# Substitutions in an antibody Fv against a BadM/Rrf2 family regulator

The target is a BadM/Rrf2 family transcriptional regulator from the Terrabacteria group.

Target sequence: MSYSLAYYQGIGVVILTAVKVERGIYDYVPSRQISEMLAIPLPTTVKILQTLNRAGILETKEGSKGGVRLAKHPDEITLLDVFTAIEADRPLFRMEYPSDLTGPIAQEAGRNVTLALHRSEQAMRDSLAAVTISSLYPREPQTEPDQD

Starting Fv, numbered sequentially along each chain: VH: QVQLVESGGGVVRPGRSLRLSCAASGFDFDIHGMNWVRQAPGKGLEWVAYINLHFTYKYYRDSVKGRFTISRDDSKNTLYLQMNSLRTEDTAVYYCARQDLDTDPDKPAVPGLEVWGLGTTVTVSS VL: DIVMTQSPLSLSVTPGEPASISCRSSQSVLDMFGETYLDWYLQKPGHSPQLLIYLVSNRHSGVPDRFSGSGSGTEYTLKISRVEAEDVGVYYCMQSVLPRRTFGQGTKLEIK

A model of the two together, with the target as the first chain:
């Protein structure tokens, strides 16, 4: 796997936080509770929370009743948002070729391979952008008229 | 002392409206989810509506959807239930109930309805 | 909606004897994180309901240890090891695994 386990763990953190706050179990979910429920070591959990907070996906509250909650509605958070927060600029494909490829056929093939792999990565990113956090767990629809 | 006090009940004809209030005291109202639960005469408990403070999520039982609106005013520590197009089957004692998010850090969160009011009676009759 | 079905709906018990109330859910009340959202409430005559048991088996503060909860899957049980006169009232199970909560029908406990 070319991407870290942290992305999968980050998705779990966002879903857990959404569910526990939505159901009124917590206003802010403590980092210790996230660590315990997802079986993620507390230091790793804290790093994931900090990363998601910097990306504007989570917001934090300090103190004894503190923890995290979503910074925006789970309908507005995609798998791509979590991916970009955690994997940042890490490319899907490592494209490091020998520097001595100089013939015209080799150069054309290199450009075509680069373009094909870029399109594949974009297709993955488009797929992730189409999936909201709210679509990944059971929810009852909101029945209230639109709120201003 | 932690307390919930309902008001606004009364006797009304079908098709009319009432607004119930639930005044909260003795705890940090703005960090708790709140529920309305009703009980028809001689019947069991029936959950009506829930409001979560975060993102203002609102959920209703199907039989009141579109007729009832749950809301809260955190500056007044008050929960509301606006009941429109009332029907005879809405006749009940209405309780407000607090979900317990204010737990000891060394204990698991209590997800249940820990604090209940005394109820207010709504009678819908012709 | 998840339908909660209690049995029996009425129970007469001699003081000092055990009582058992069961609650069946129409579907699982276990969430995706391994927590089971099944509570028990008691409504004494003339009073508001009170929480007895949360998350299947945890007694709420101040609830005597003669009350116990158990169960898994779709079957849950509240037991009273020695019924006392103060235990009369109506007992309800409730699920909150979904935001739209549902109660069982209630079980009326009376003293013979």
């Amino acid at each position: 796997m070319s991407y870290s386990l942290a992305y999968y763990q980050g998705i779990g953190v966002v879903i857990l936080t959404a569910v526990k706050v939505e159901r009124g179990i917590y206003d802010y979910v403590p980092s210790r509770q996230i660590s315990e429920m997802l079986a993620i070591p507390l230091p790793t959990t804290v790093k994931i929370l900090q990363t998601l907070n910097r990306a504007g996906i989570l917001e934090t509250k300090e103190g004894s009743k503190g923890g995290v909650r979503l910074a925006k509605h789970p309908d507005e958070i995609t798998l791509l948002d979590v991916f970009t927060a955690i994997e940042a600029d890490r490319p899907l494909f490592r494209m490091e070729y020998p520097s001595d490829l100089t013939g015209p056929i080799a150069q054309e093939a290199g450009r075509n391979v680069t373009l094909a792999l870029h399109r594949s990565e974009q297709a993955m990113r488009d797929s992730l952008a189409a999936v909201t956090i709210s679509s990944l767990y059971p929810r009852e629809p909101q029945t209230e008229p639109d709120q201003d | 002392q932690v307390q919930l006090v309902e008001s606004g009940g009364g006797v009304v004809r079908p098709g009319r409206s009432l607004r119930l209030s639930c005044a909260a005291s003795g705890f940090d109202f703005d960090i708790h989810g709140m529920n309305w639960v009703r009980q028809a005469p001689g019947k069991g408990l029936e959950w009506v509506a829930y409001i979560n403070l975060h993102f203002t999520y609102k959920y209703y039982r199907d039989s009141v959807k579109g007729r009832f609106t749950i809301s809260r005013d955190d500056s007044k520590n008050t929960l509301y239930l606006q009941m429109n197009s009332l029907r005879t089957e809405d006749t009940a004692v209405y309780y407000c109930a607090r979900q317990d998010l204010d737990t000891d850090p060394d204990k698991p969160a209590v997800p249940g309805l820990e604090v209940w009011g005394l109820g207010t009676t709504v009678t819908v009759s012709s | 909606d998840i339908v909660m079905t209690q049995s029996p709906l009425s129970l007469s018990v001699t003081p000092g004897e055990p009582a058992s109330i069961s609650c069946r859910s129409s579907q699982s009340v276990l969430d995706m994180f391994g927590e089971t959202y099944l509570d028990w409430y008691l409504q004494k005559p003339g009073h508001s309901p009170q929480l007895l048991i949360y998350l299947v088996s945890n007694r709420h503060s101040g609830v005597p240890d003669r009350f116990s909860g158990s169960g898994s899957g779709t079957e849950y049980t509240l037991k009273i090891s020695r019924v006392e006169a103060e235990d009369v009232g109506v007992y309800y199970c409730m699920q909150s695994v979904l935001p739209r909560r549902t109660f069982g029908q209630g079980t009326k406990l009376e003293i013979k």

Nothing here is measured: all structures and effects on binding are a model's predictions.

## Heavy-chain Y57N

Y57, in CDR-H2, rests against target E22 and Q142. Is the Y57N mutant predicted to bind at least as well as its parent, the starting design?

No, it falls short. The mutant cannot be placed reliably on the target, so its contacts are unknown. Asparagine is probably too small to cover the same surface as the ring. The parent stays.

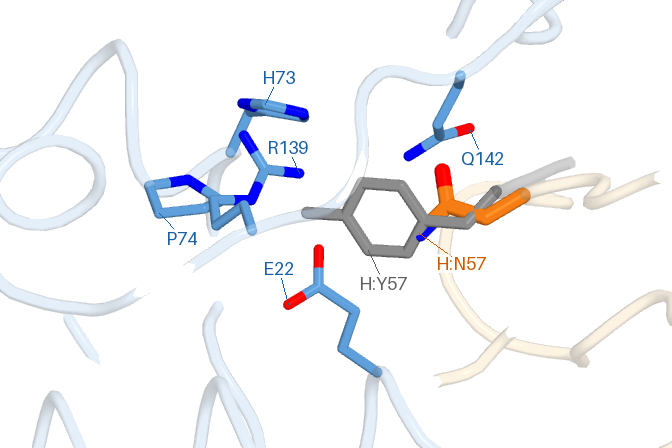
Heavy-chain Y57N, with the old side chain gray, the new one orange, and target E22, H73, P74, R139 and Q142 blue. Only one of the repeated predictions is pictured each time, with dashes for its possible hydrogen bonds; the text follows the consensus of the predictions, so the two can differ.

## Heavy-chain Y50W / light-chain R100Y

Heavy-chain Y50 (CDR-H2) grazes target V21 through G24. Light-chain R100 (CDR-L3) lies against target E140, making a salt bridge and a backbone hydrogen bond. Is Y50W/R100Y the better binder?

No, it is predicted worse, and its pose is uncertain. Tyrosine cannot replace arginine's charge and tryptophan may crowd its site, so either could be responsible. Neither is kept.

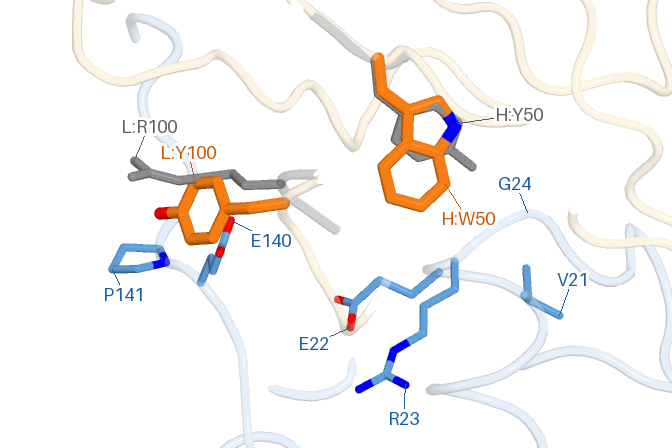
Heavy-chain Y50W and light-chain R100Y, overlaid on the parent's pose, with target V21 through G24, E140 and P141.

## Heavy-chain I31H/P111F

I31 (CDR-H1) brushes target D27, and P111 (CDR-H3) brushes target I25. Is I31H/P111F positive, negative or null for predicted affinity?

Negative, most likely. There is no dependable structure to explain why, though replacing a rigid proline with a bulky aromatic residue could reshape CDR-H3. Both substitutions are dropped.

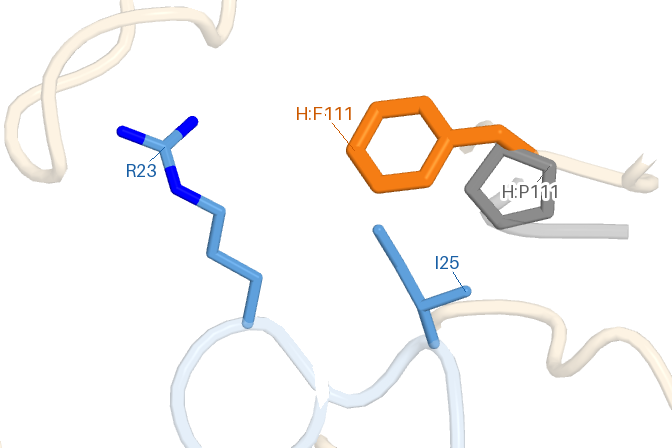
Heavy-chain P111F with target R23 and I25.

## Heavy-chain Y50T / light-chain E35N

Heavy-chain Y50 skims target V21 through G24, while light-chain E35 (CDR-L1) forms a salt bridge with target K20. Does Y50T/E35N disrupt association?

Yes, association is predicted to suffer, and no clear binding mode emerges. The mutant gives up a ring and a negative charge together, so their costs cannot be separated. The parent stands.

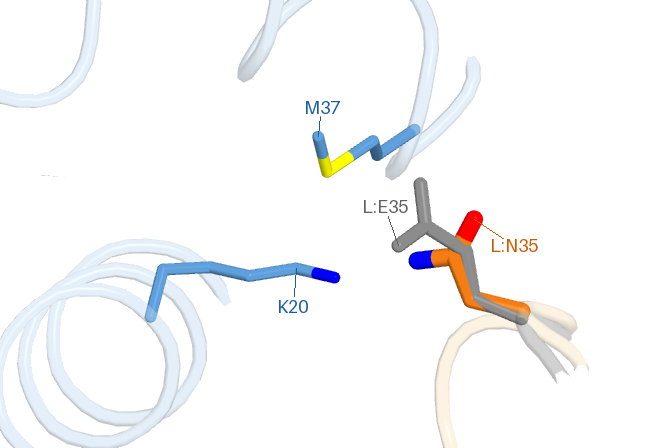
Light-chain E35N with target K20 and M37.

## Heavy-chain H54E / light-chain E35T

Heavy-chain H54 (CDR-H2) sits against target V21 and R69, hydrogen bonding to R69 and the L70 backbone. Light-chain E35 pairs with target K20. Which is expected to bind more tightly, H54E/E35T or the parent?

The parent, which is retained. Glutamate might seem a natural partner for target R69, but no reliable pose supports that pairing. Losing the histidine's contacts, the light-chain salt bridge or both may account for the result.

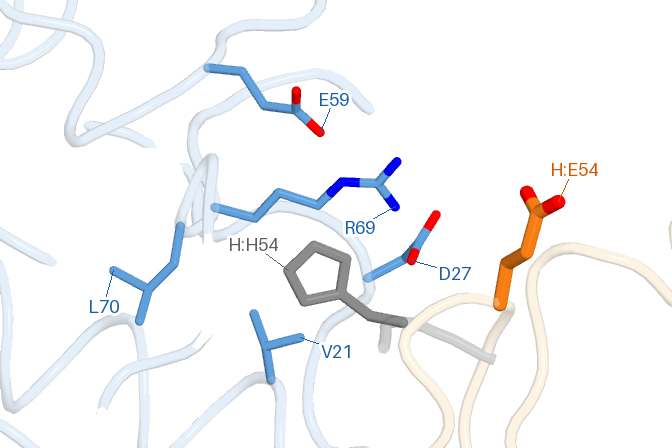
Heavy-chain H54E, overlaid on the parent's pose, with target V21, D27, E59, R69 and L70.

## Heavy-chain H54Y

Here H54, with its contacts to target V21, R69 and L70, changes alone. Is H54Y predicted to be affinity-enhancing, affinity-reducing or neutral?

Affinity-reducing, with the mutant's placement unresolved. Having a ring is apparently not enough: this site probably suits histidine's compact size and hydrogen-bonding geometry. H54 stays.

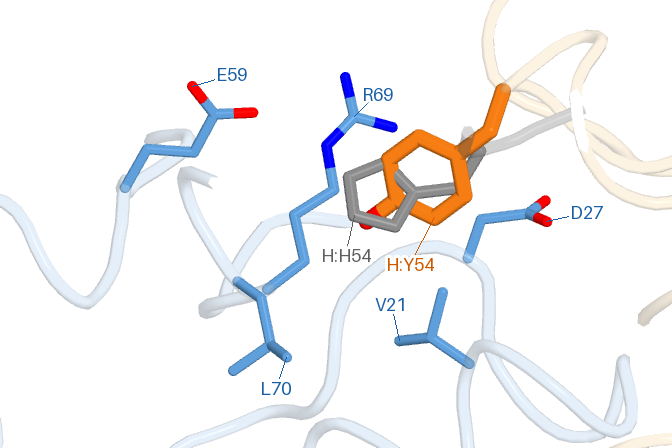
Heavy-chain H54Y with target V21, D27, E59, R69 and L70.

## Heavy-chain G33A/V110S

Neither G33 (CDR-H1) nor V110 (CDR-H3) touches the target consistently. Does G33A/V110S at least match the parent?

Yes, and it is predicted to surpass it by a wide margin. A33 only just reaches target G24, as S110 does target I25. Elsewhere, heavy-chain Y50 now presses on target R23 and hydrogen bonds to its backbone, and heavy-chain P111 settles onto target I25. Light-chain E35, P99 and R101 lose interactions with target K20, E140 and R23, respectively.

The benefit is probably indirect, through better seating of the heavy-chain loops, and cannot be assigned to either substitution alone. This mutant becomes the parent.

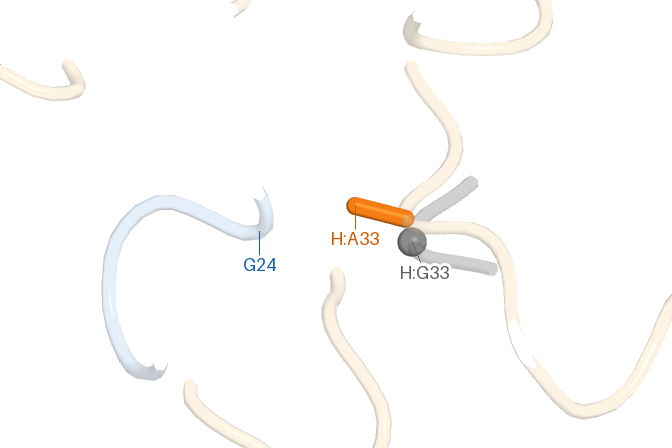
Heavy-chain G33A with target G24.

## Heavy-chain N52S

N52, in CDR-H2, hydrogen bonds to the backbone of target V21 and E22. Is N52S the better binder?

No, it is predicted comparable. The shorter serine only grazes target E22. Heavy-chain H54 loses its hydrogen bond to target R69, while heavy-chain T103 gains contact with target K65. The asparagine's bonds may add little net benefit, as often happens when water can supply similar ones. The parent is unchanged.

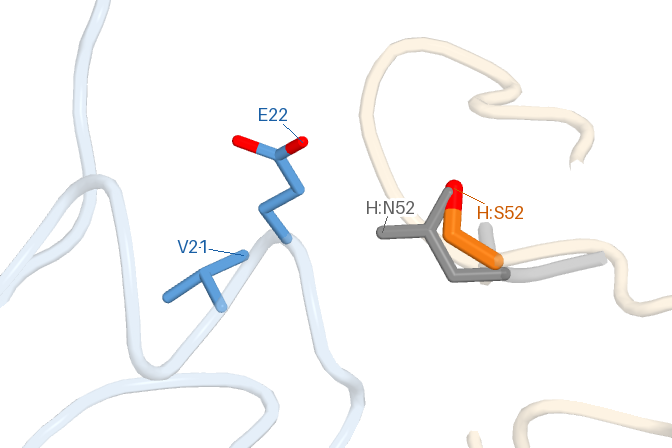
Heavy-chain N52S with target V21 and E22.

## Heavy-chain K58I/T103D

K58 (CDR-H2) hydrogen bonds through its backbone to target Q142, and T103 (CDR-H3) lightly contacts target K65. Is K58I/T103D positive, negative or null for computed affinity?

Negative, most likely. I58 keeps the backbone bond, D103 forms no salt bridge with target K65, and light-chain P99 regains contact with target E140. These contacts do not explain the decline, though losing a positive charge near the target's acidic tail might contribute. Neither substitution is kept.

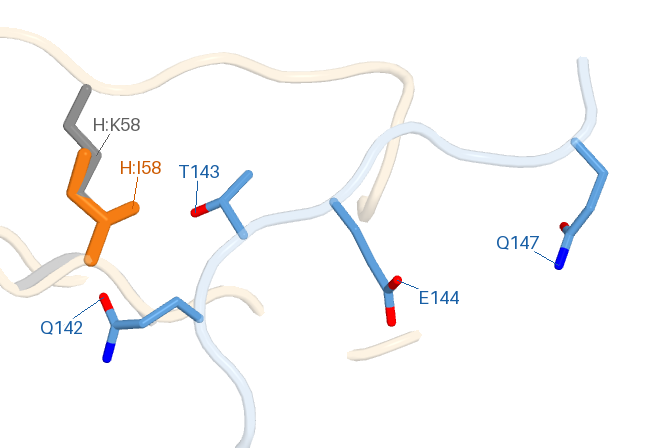
Heavy-chain K58I with target Q142, T143, E144 and Q147.

## Light-chain M32F/Y37D

In CDR-L1, M32 lies against target I15 and Y137, while Y37 hydrogen bonds to target K20 and leans on I25. Does M32F/Y37D disrupt association?

Yes, the predicted association weakens. F32 meets target I15 and P138, but D37 has no lasting contact. The salt bridge to target K20 shifts from light-chain D31 to E35, light-chain F33 trades target L38 for M37, and heavy-chain D102 gains a hydrogen bond to target Y26. Losing the tyrosine's reach and ring is a plausible cause, though it is not tested alone. The parent stays.

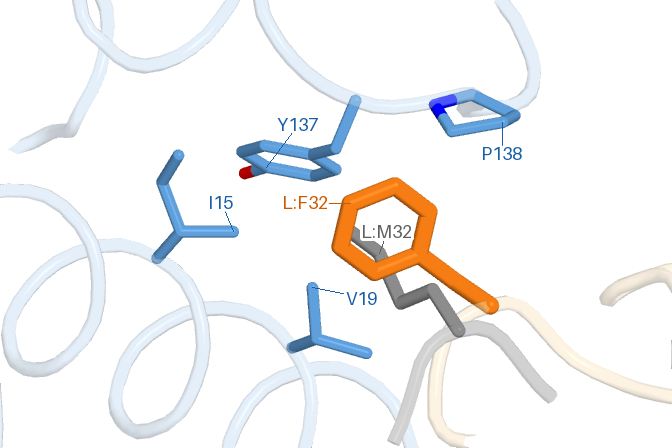
Light-chain M32F with target I15, V19, Y137 and P138.

## Heavy-chain L53T

L53, in CDR-H2, has no consistent partner on the target. Which is expected to bind more tightly, L53T or the parent?

The L53T mutant. T53 makes slight contact with target D27, and heavy-chain L101 now rests against that aspartate too. A small polar side chain may suit this charged neighborhood better than leucine does. L53T is carried forward.

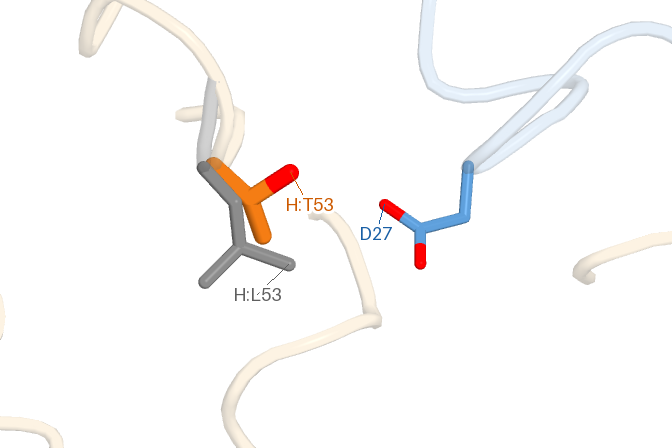
Heavy-chain L53T with target D27.

## Light-chain S96W/R100W

In CDR-L3, the S96 backbone hydrogen bonds to target R23, and R100 lies along target E140 in a salt bridge. Is S96W/R100W predicted to enhance affinity, reduce it or be neutral?

Neutral. W96 and W100 lean on target R23 and E140, respectively, without the polar interactions. Heavy-chain L101 and P111 lose close contact with target D27 and I25, as does light-chain F33 with target K20. The added aromatic surface may just offset these losses. The parent is retained.

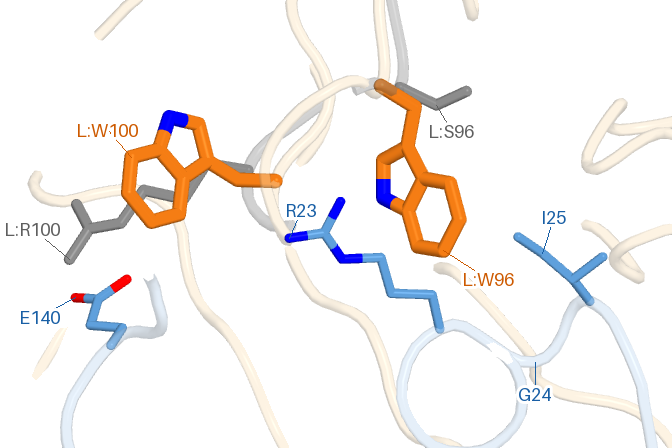
Light-chain S96W/R100W with target R23, G24, I25 and E140.

## Heavy-chain N52S/D102G

N52 bonds to the backbone of target V21 and E22, and D102 (CDR-H3) sits against target Y26. Is N52S/D102G at least as good as the parent?

Yes, and it is predicted to surpass it. S52 again grazes target E22, G102 makes a backbone-to-backbone hydrogen bond with target I25, and heavy-chain Y59 gains contact with target R23. Because N52S alone is neutral in an earlier parent, D102G is the likelier source of the gain, perhaps because glycine lets the backbones approach. Both substitutions enter the parent.

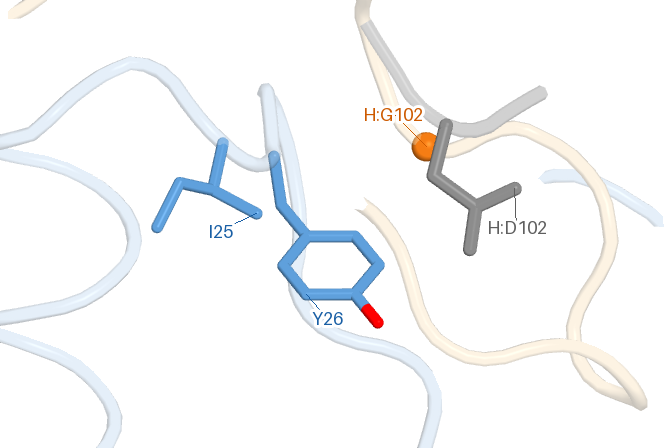
Heavy-chain D102G with target I25 and Y26.

## Heavy-chain Y50L

Y50 now hydrogen bonds to the backbone of target E22, R23 and G24 and presses on R23. Is Y50L the better binder?

No, it is predicted worse. L50 makes no sustained contact. Heavy-chain Y59 loses its contact with target R23, heavy-chain Q99 loses its bond to target G24, and light-chain P99 shifts from target E140 to R23. The site probably needs a hydroxyl held at the end of a ring, which would also fit the paired mutants containing Y50W and Y50T. Y50 stays.

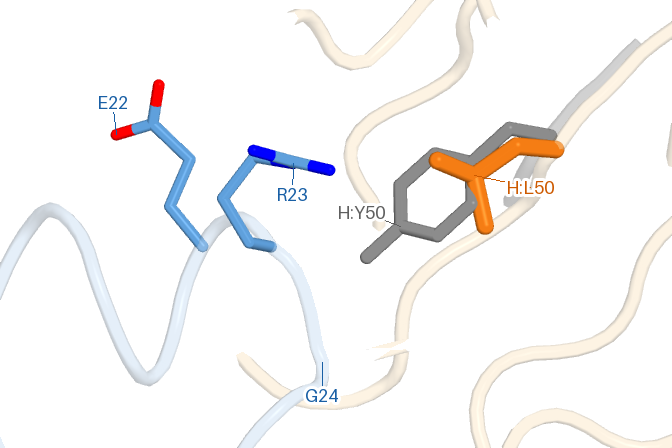
Heavy-chain Y50L with target E22, R23 and G24.

## Heavy-chain G33A/N52S/L53T/D102G/V110S

This combination, with the light chain unchanged, is the best of the series. Its interface is modelled with confidence, and it is predicted to bind far better than the start.

Final Fv: VH: QVQLVESGGGVVRPGRSLRLSCAASGFDFDIHAMNWVRQAPGKGLEWVAYISTHFTYKYYRDSVKGRFTISRDDSKNTLYLQMNSLRTEDTAVYYCARQDLGTDPDKPASPGLEVWGLGTTVTVSS VL: DIVMTQSPLSLSVTPGEPASISCRSSQSVLDMFGETYLDWYLQKPGHSPQLLIYLVSNRHSGVPDRFSGSGSGTEYTLKISRVEAEDVGVYYCMQSVLPRRTFGQGTKLEIK

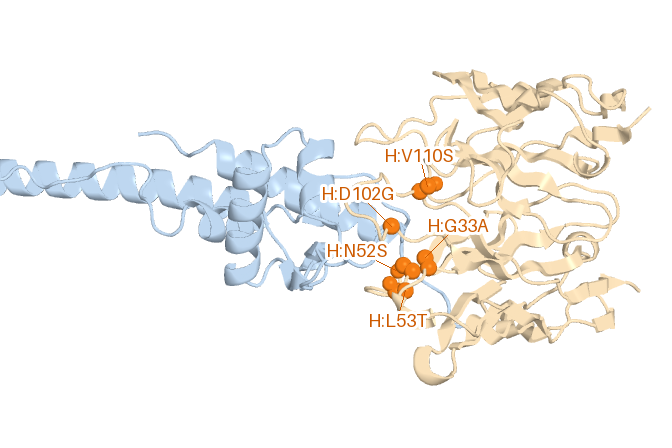
The final complex, with the target pale blue, the binder pale orange and side chains that differ from the start as orange spheres.

## What this target wants from a binder

The predictions favor a binder that grips target V21 through D27, largely by its backbone. Heavy-chain Y50 supplies a ring and hydroxyl, Q99 an amide and G102 a closely approaching backbone, while L101, A109 and P111 add nonpolar contact. Nearby, small side chains are favored: threonine at heavy-chain 53, and alanine at 33 together with serine at 110.

Around this center, the models favor histidine at heavy-chain 54, against target V21 and R69, and tyrosine at heavy-chain 57, against target E22 and Q142. Light-chain F33 covers hydrophobic target I15, L16, V19 and L38. Light-chain D31 and Y37 offer target K20 a negative charge and a hydroxyl, and light-chain R100 and heavy-chain K58 offer positive charges to target E140 and E144. These light-chain residues and heavy-chain K58 are not tested singly, so their importance is less certain.

The predictions argue against replacing heavy-chain Y50, H54 or Y57 and, more tentatively, light-chain Y37. They also give no reason to add bulk, since no mutant that introduces a large aromatic side chain improves on its parent.